Seventeen steps would be a hint, so: 

Reading a nanobody interface on dephospho-CoA kinase

The surface this nanobody covered on a Bacillota dephospho-CoA kinase was mostly helical, with patches of leucine, valine and phenylalanine set among charged side chains. All structures and changes in binding described here were predicted, not measured.

Target sequence: MKVIGITGGVGSGKSEVLKFLEQEYGAVVCQMDEVAKQIQKKGTQAFSRIVQEFGEQIVGNNGELDRMKLGSCVFADEKKLQRLNDIVHPEVLEWVRKDILKKKEECCSYYIVEAALLPEVGKELCDELWYIYTDEAVRRERLKSSRHYTDEKITRMIASQPVEEVFRKACTVVIDNSGDFEATKRQIGDRLNK

Starting nanobody: QLQLVESGGGLVQPGGSLRLSCAASGFTVSKGTMAWVRQPHGKGLEYIATIYKGGGATWYSDSVKGRFTISRDNAKNTLYLQMNSLKPEDTAMYYCARLVRLLGGLPGFYKGQGTQVTVSS

Structure prediction before any mutation:
Amino acid sequence: MKVIGITGGVGSGKSEVLKFLEQEYGAVVCQMDEVAKQIQKKGTQAFSRIVQEFGEQIVGNNGELDRMKLGSCVFADEKKLQRLNDIVHPEVLEWVRKDILKKKEECCSYYIVEAALLPEVGKELCDELWYIYTDEAVRRERLKSSRHYTDEKITRMIASQPVEEVFRKACTVVIDNSGDFEATKRQIGDRLNK
Amino acid sequence: QLQLVESGGGLVQPGGSLRLSCAASGFTVSKGTMAWVRQPHGKGLEYIATIYKGGGATWYSDSVKGRFTISRDNAKNTLYLQMNSLKPEDTAMYYCARLVRLLGGLPGFYKGQGTQVTVSS
Repeated sequence: MKVIGITGGVGSGKSEVLKFLEQEYGAVVCQMDEVAKQIQKKGTQAFSRIVQEFGEQIVGNNGELDRMKLGSCVFADEKKLQRLNDIVHPEVLEWVRKDILKKKEECCSYYIVEAALLPEVGKELCDELWYIYTDEAVRRERLKSSRHYTDEKITRMIASQPVEEVFRKACTVVIDNSGDFEATKRQIGDRLNK
Repeated sequence: QLQLVESGGGLVQPGGSLRLSCAASGFTVSKGTMAWVRQPHGKGLEYIATIYKGGGATWYSDSVKGRFTISRDNAKNTLYLQMNSLKPEDTAMYYCARLVRLLGGLPGFYKGQGTQVTVSS
């Protein structure tokens, strides 16, 4: 089984690439941000450790972590931020590692780990890393047409993500998704079909 | 406790230059992604320049690209913004900020108090 890390900026069209890999190559898709949300839900080990570390005031009315309160607690304090990451990152990586082993036993051919933070967290799980590149003007147009975001919101989202150089340095494969999706499919096929 | 203190703002003529400084304490500037953000009077925040942690890769908005340069001095734990060819539309409060992203999609930032830049004849 081949484990492929997939990363890219907002509006890069990663969702279409993931769907194509799932449908045409039978790939199992794991989104690390969704794993992180799941392992932090009420009743989990990570939830209990976070509440023990930061106090009950970060729990919202629904009994789940309040993301705004937790953010306010940690973003201005480097030690608290590190403690939160030291709880969350190992739990996510262990979950993904176990799921990789399970899918390998089930004889799956491809396992996809998708995350925006992949250059920083989780690249050691992957056999290779793919950067889904899309030109910034194309990303802006896609986000406006599909999400109805303002130019100001799009600029804020792009500015808060890793710059292109970081993605290219971390990733050994680049898939250009700036054009029509048929061109993207050919690049993927050339990489996977040999 | 993280602190960011901006300085170097002031009044400057169009076409002029200005260098902003941001003294950081409570963390190492090279270990965080840092940004300059500006707010024109009565308007929202605009991200104008970012320097990525580690190797120091940079990003610039189209409004300042080629005129402004973000840099850092790790020995002084200080972030800089060199502003050249200033225009009246560059008039704003300028903030330095540390950008943070968590697994689970929770982005955030911490900014200083700001320094005023006024570009006028």

Numbering ran sequentially along each chain, without an antibody scheme. At the start, the binder's long third loop laid V100 and L102 against target F75, and L103 against target H89, V92 and L117. Binder K53, R98 and R101 formed salt bridges with target E120, E78 and D33, respectively. Each step made substitutions in the best binder so far, called the baseline.

1. Per the model, binding after Y52E, R98E and R101H fell far below the baseline, with no reliable pose. Binder Y52 had hydrogen-bonded to target E120, and the arginines had paired with target E78 and D33. Removing positive charges and adding negative ones beside these acids probably turned attraction into repulsion.

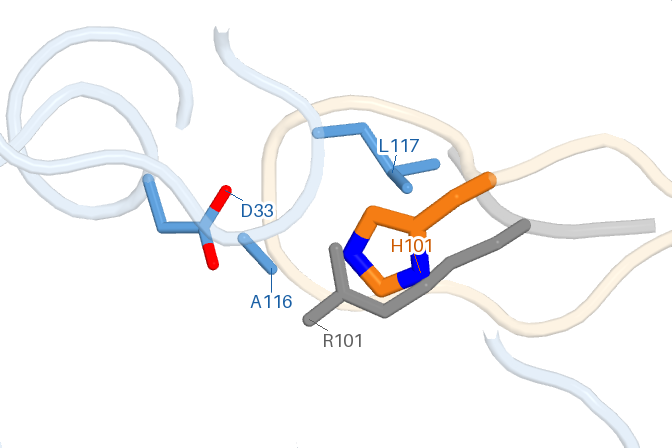
R101H beside target D33, A116 and L117, with the old side chain gray, the new one orange and target residues blue. Each close-up shows one of several predicted models, with close polar atoms joined by dashes; only those that persist from model to model count as bonds in the text.

2. With W59F and L106W, predicted engagement of the target waned. Binder W59 had rested on target T155 and A159, while L106 had only grazed target F75. The variant could not be placed with confidence, so either the smaller ring or the added bulk could have been responsible.

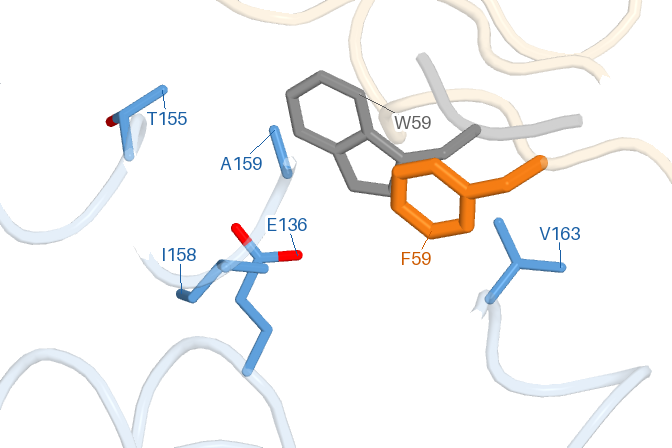
W59F near target E136, T155 and A159.

3. The model suggested that R101L and L102I left recognition about the same, and the baseline stayed. Binder L101 gave up the salt bridge to target D33 but lay against L117 and Q161, while binder I102 kept target F75 and L84 and added L81. New packing may have offset the lost charge pair.

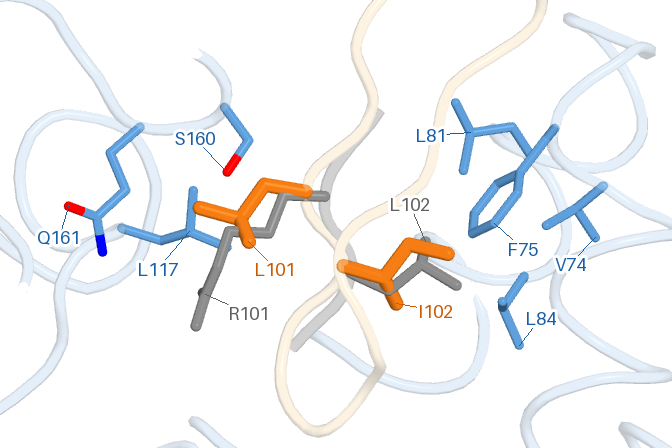
R101L and L102I among target F75, L81, L84, L117 and Q161.

4. The expected effect of L102Y and L103I on affinity was strongly detrimental. Both leucines had occupied largely nonpolar patches, around target F75 and V92. No dependable pose emerged, but a larger polar ring or a side chain branched nearer the backbone may have fitted poorly.

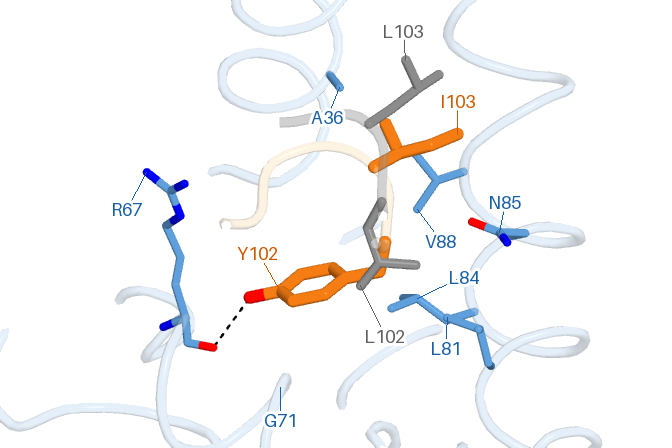
L102Y and L103I with target A36, R67, L81, L84 and V88.

5. After G32Y and A57V, modelled binding moved sharply downward. Binder G32 had made no steady contact, and A57 had sat against target E165. Both substitutions added bulk, but with the new placement uncertain, the contacts did not explain the loss.

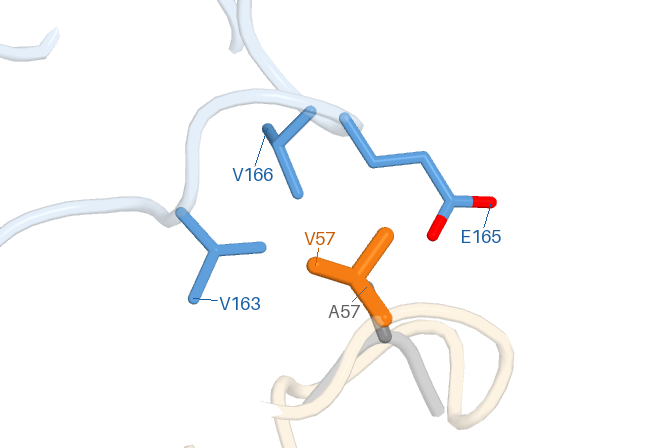
A57V, laid onto the earlier design's pose, near target V163, E165 and V166.

6. Engagement by the R98K and R101N variant was predicted to wane greatly. The arginines had bridged to target E78 and D33, and no convincing complex formed without them. Lysine kept the charge but lacked arginine's broad hydrogen-bonding tip, while short, polar asparagine probably covered target L117 poorly.

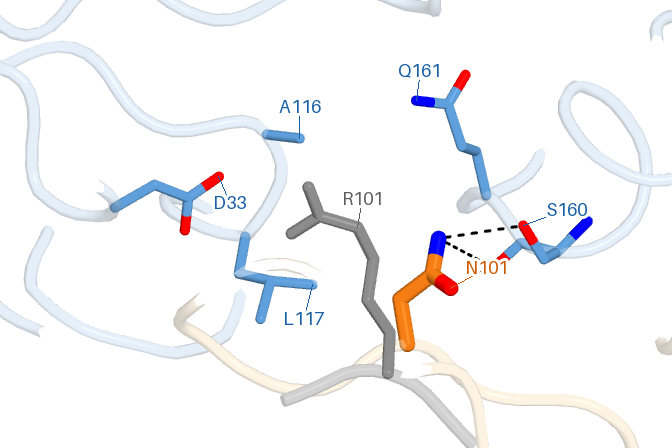
R101N near target D33, L117, S160 and Q161.

7. The model suggested that G32Y and R101Y enhanced recognition, and both entered the baseline. Where glycine had offered nothing, binder Y32 hydrogen-bonded to target E78 and leaned on L81. Binder Y101 exchanged the salt bridge to target D33 for a hydrogen bond and covered A116 and L117. Tyrosine's ring and hydroxyl plausibly suited these mixed surfaces. In hindsight, step 5's loss pointed to A57V or to that particular pairing.

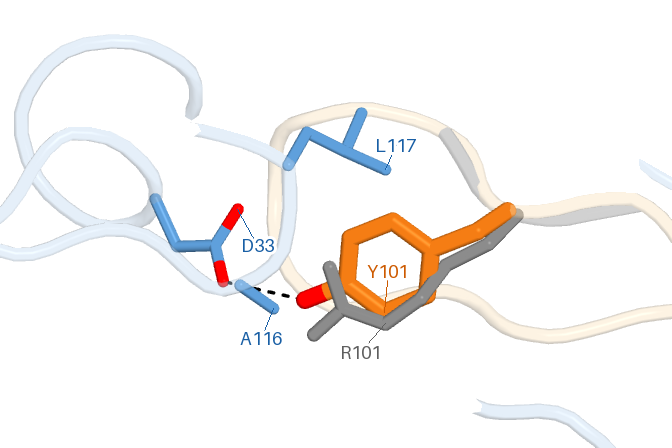
R101Y beside target D33, A116 and L117.

8. For Y32H and V100L, the computed effect on affinity was severely detrimental. Binder H32 kept the hydrogen bond to target E78 but lost the packing on E78 and L81. Binder L100 touched target F75 and L81 just as valine had. Lost ring packing may have contributed, though the contacts changed little for so large a drop.

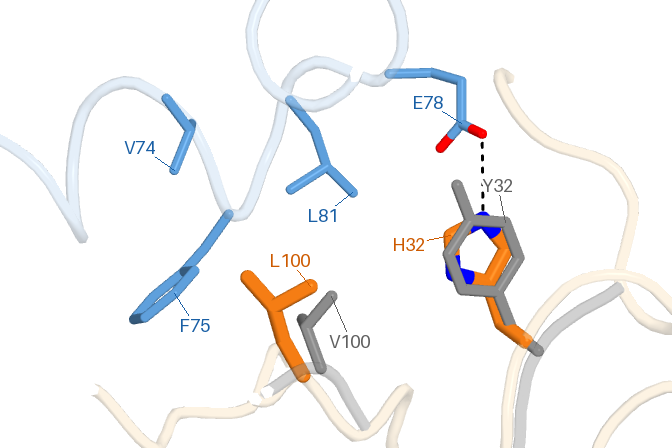
Y32H and V100L with target V74, F75, E78 and L81.

9. Per the model, R98G and G108I sent binding far below the baseline, leaving no trustworthy pose. Binder R98 had held both target E78 and the backbone of F75, which glycine had no side chain to do. Isoleucine may also have crowded the loop where binder G108 had skimmed target F75.

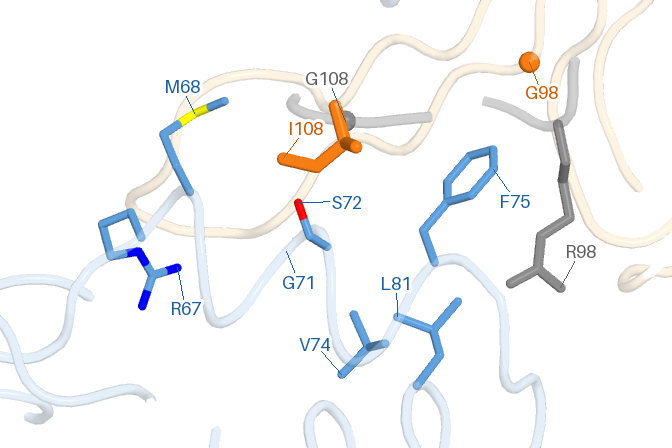
R98G and G108I near target R67, G71, V74 and F75.

10. With F27E, T58V and Y110F, predicted engagement weakened steeply. Binder F27 had lain against target E78 and binder Y110 against target A76, while T58 had hardly reached the target. An acid beside target E78 was a plausible cause, but three substitutions and an unresolved pose left the question open.

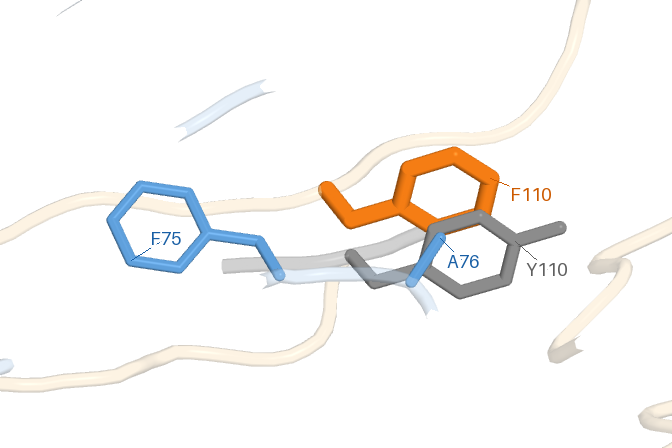
Y110F beside target F75 and A76.

11. The model suggested that A57Y, V100Y and F109V hindered recognition. Binder Y57 spread over target V163, E165, V166 and K169, and binder Y100 added a hydrogen bond to target N85. However, binder position 109 lost its faint touch on target F75, and binder L45 its backbone hydrogen bond to target E152. Added contacts were evidently a poor guide here.

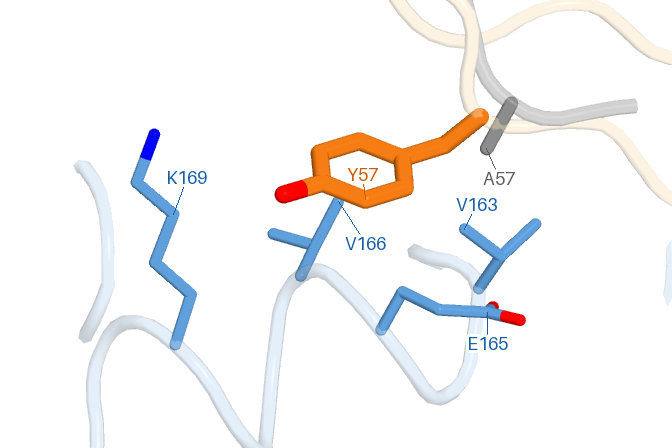
A57Y with target V163, E165, V166 and K169.

12. The expected effect of Y32S and F109Y on affinity was detrimental. Binder S32 made no steady contact with target E78 or L81, and binder R98 lost its hydrogen bond to the target F75 backbone. Binder Y109, like phenylalanine, only brushed F75. Serine was probably too short to do tyrosine's job.

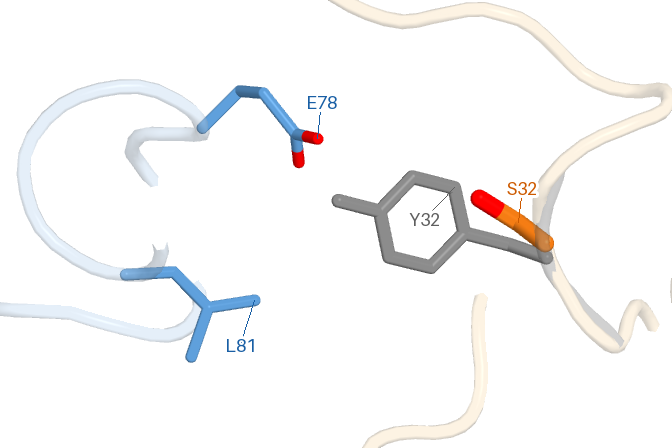
Y32S near target E78 and L81.

13. Modelled binding after Y32W and G105N moved downward. Binder W32 still covered target E78 and L81 but made no hydrogen bond, and binder R98 lost its salt bridge to E78. Binder N105 traded a backbone hydrogen bond to target D33 for a bond to target R67. Aromatic bulk alone seemed insufficient at position 32.

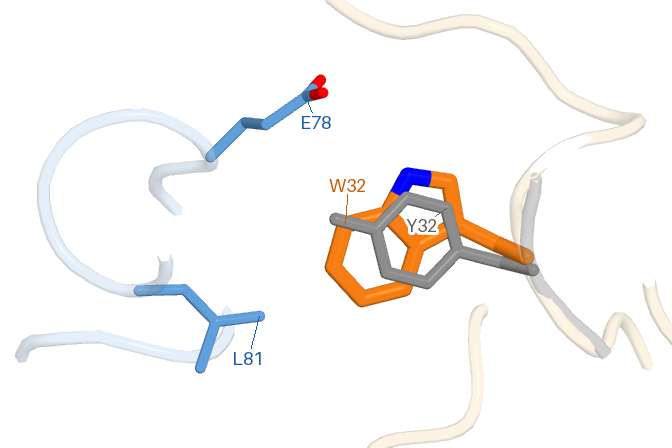
Y32W near target E78 and L81.

14. With S30T, Y101L and G104D, predicted engagement intensified, and all three were carried forward. Binder G104 had offered backbone hydrogen bonds to target D33 and R67, whereas aspartate formed a salt bridge with R67 and nestled against target A36. Binder L101 kept target L117 but released D33, and binder T30 made no steady contact. The new charge pair was the likeliest benefit, though it was not tested alone.

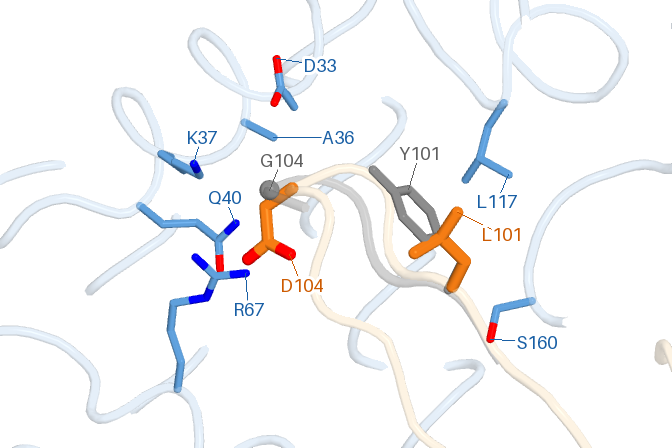
G104D and Y101L among target D33, A36, R67 and L117.

15. The model suggested that L101G and D104G greatly hindered recognition, and it settled on no clear pose. The substitutions removed the side chains that had met target L117, A36 and R67. Earlier baselines had tolerated G104, so stripping position 101, or loosening the loop with two glycines, probably added to the damage.

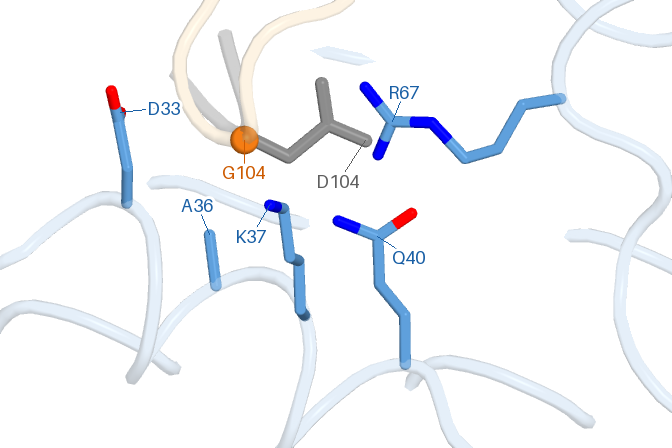
D104G near target D33, A36, Q40 and R67.

16. The computed effect of T33N and P107D on affinity was beneficial, and both joined the baseline. Neither old residue had done more than graze the target. Binder N33 hydrogen-bonded to the target backbone at A159 and Q161, while binder D107 formed salt bridges with target K153 and R156. Each appeared to supply a matching polar partner, and their shares could not be separated.

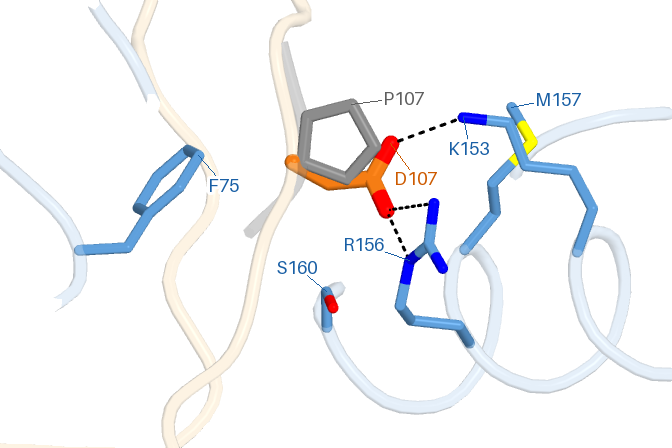
P107D with target F75, K153 and R156.

17. Per the model, binding after G26I and Y52L fell below the baseline. Binder position 26 still scarcely met target E78, and binder L52 rested on target V163 as tyrosine had by then. Binder L101 lost its contact with target S160, but the contacts otherwise offered little explanation.

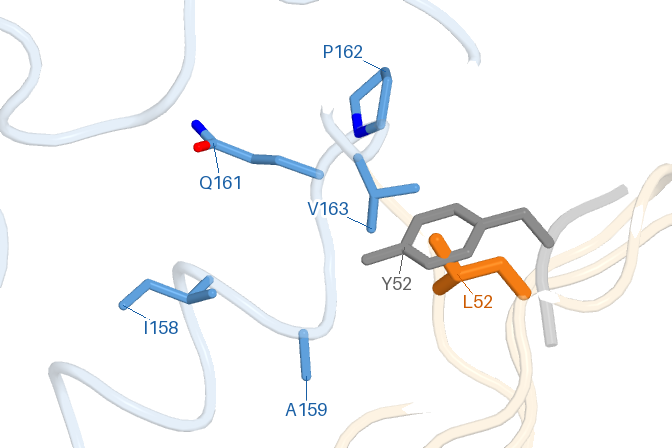
Y52L near target Q161, P162 and V163.

The best design came from step 16 and was predicted to bind far better than the start, with a confidently modelled interface. It carried S30T, G32Y, T33N, R101L, G104D and P107D.

Final nanobody: QLQLVESGGGLVQPGGSLRLSCAASGFTVTKYNMAWVRQPHGKGLEYIATIYKGGGATWYSDSVKGRFTISRDNAKNTLYLQMNSLKPEDTAMYYCARLVLLLDGLDGFYKGQGTQVTVSS

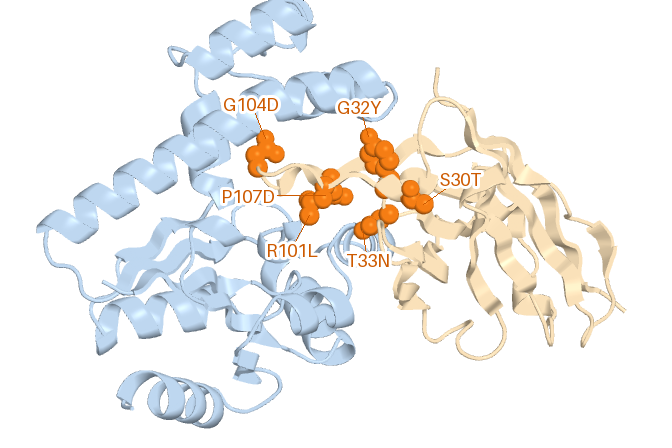
The whole final complex, with the target pale blue, the binder pale orange and side chains that differ from the start as orange spheres.

Overall, the predictions favored a nonpolar loop edged with complementary charges. Binder V100 and L102 covered target F75, binder L103 sat by target M32 and V92, and binder position 101 reached target L117 with leucine, tyrosine or arginine. Around them, the favored pairings were binder R98 with target E78, binder D104 with target R67, and binder D107 with target K153 and R156. Tyrosine at binder position 32 supplied both packing and a hydrogen bond, and asparagine at 33 met the target backbone.

Because substitutions always came in groups, the warnings remained inferences. The predictions disfavored acids facing target E78 or E120, replacing binder Y32 or R98, small side chains at 101, and extra bulk at 100 or 102. They also leaned toward keeping the binder's aromatic Y52 and W59.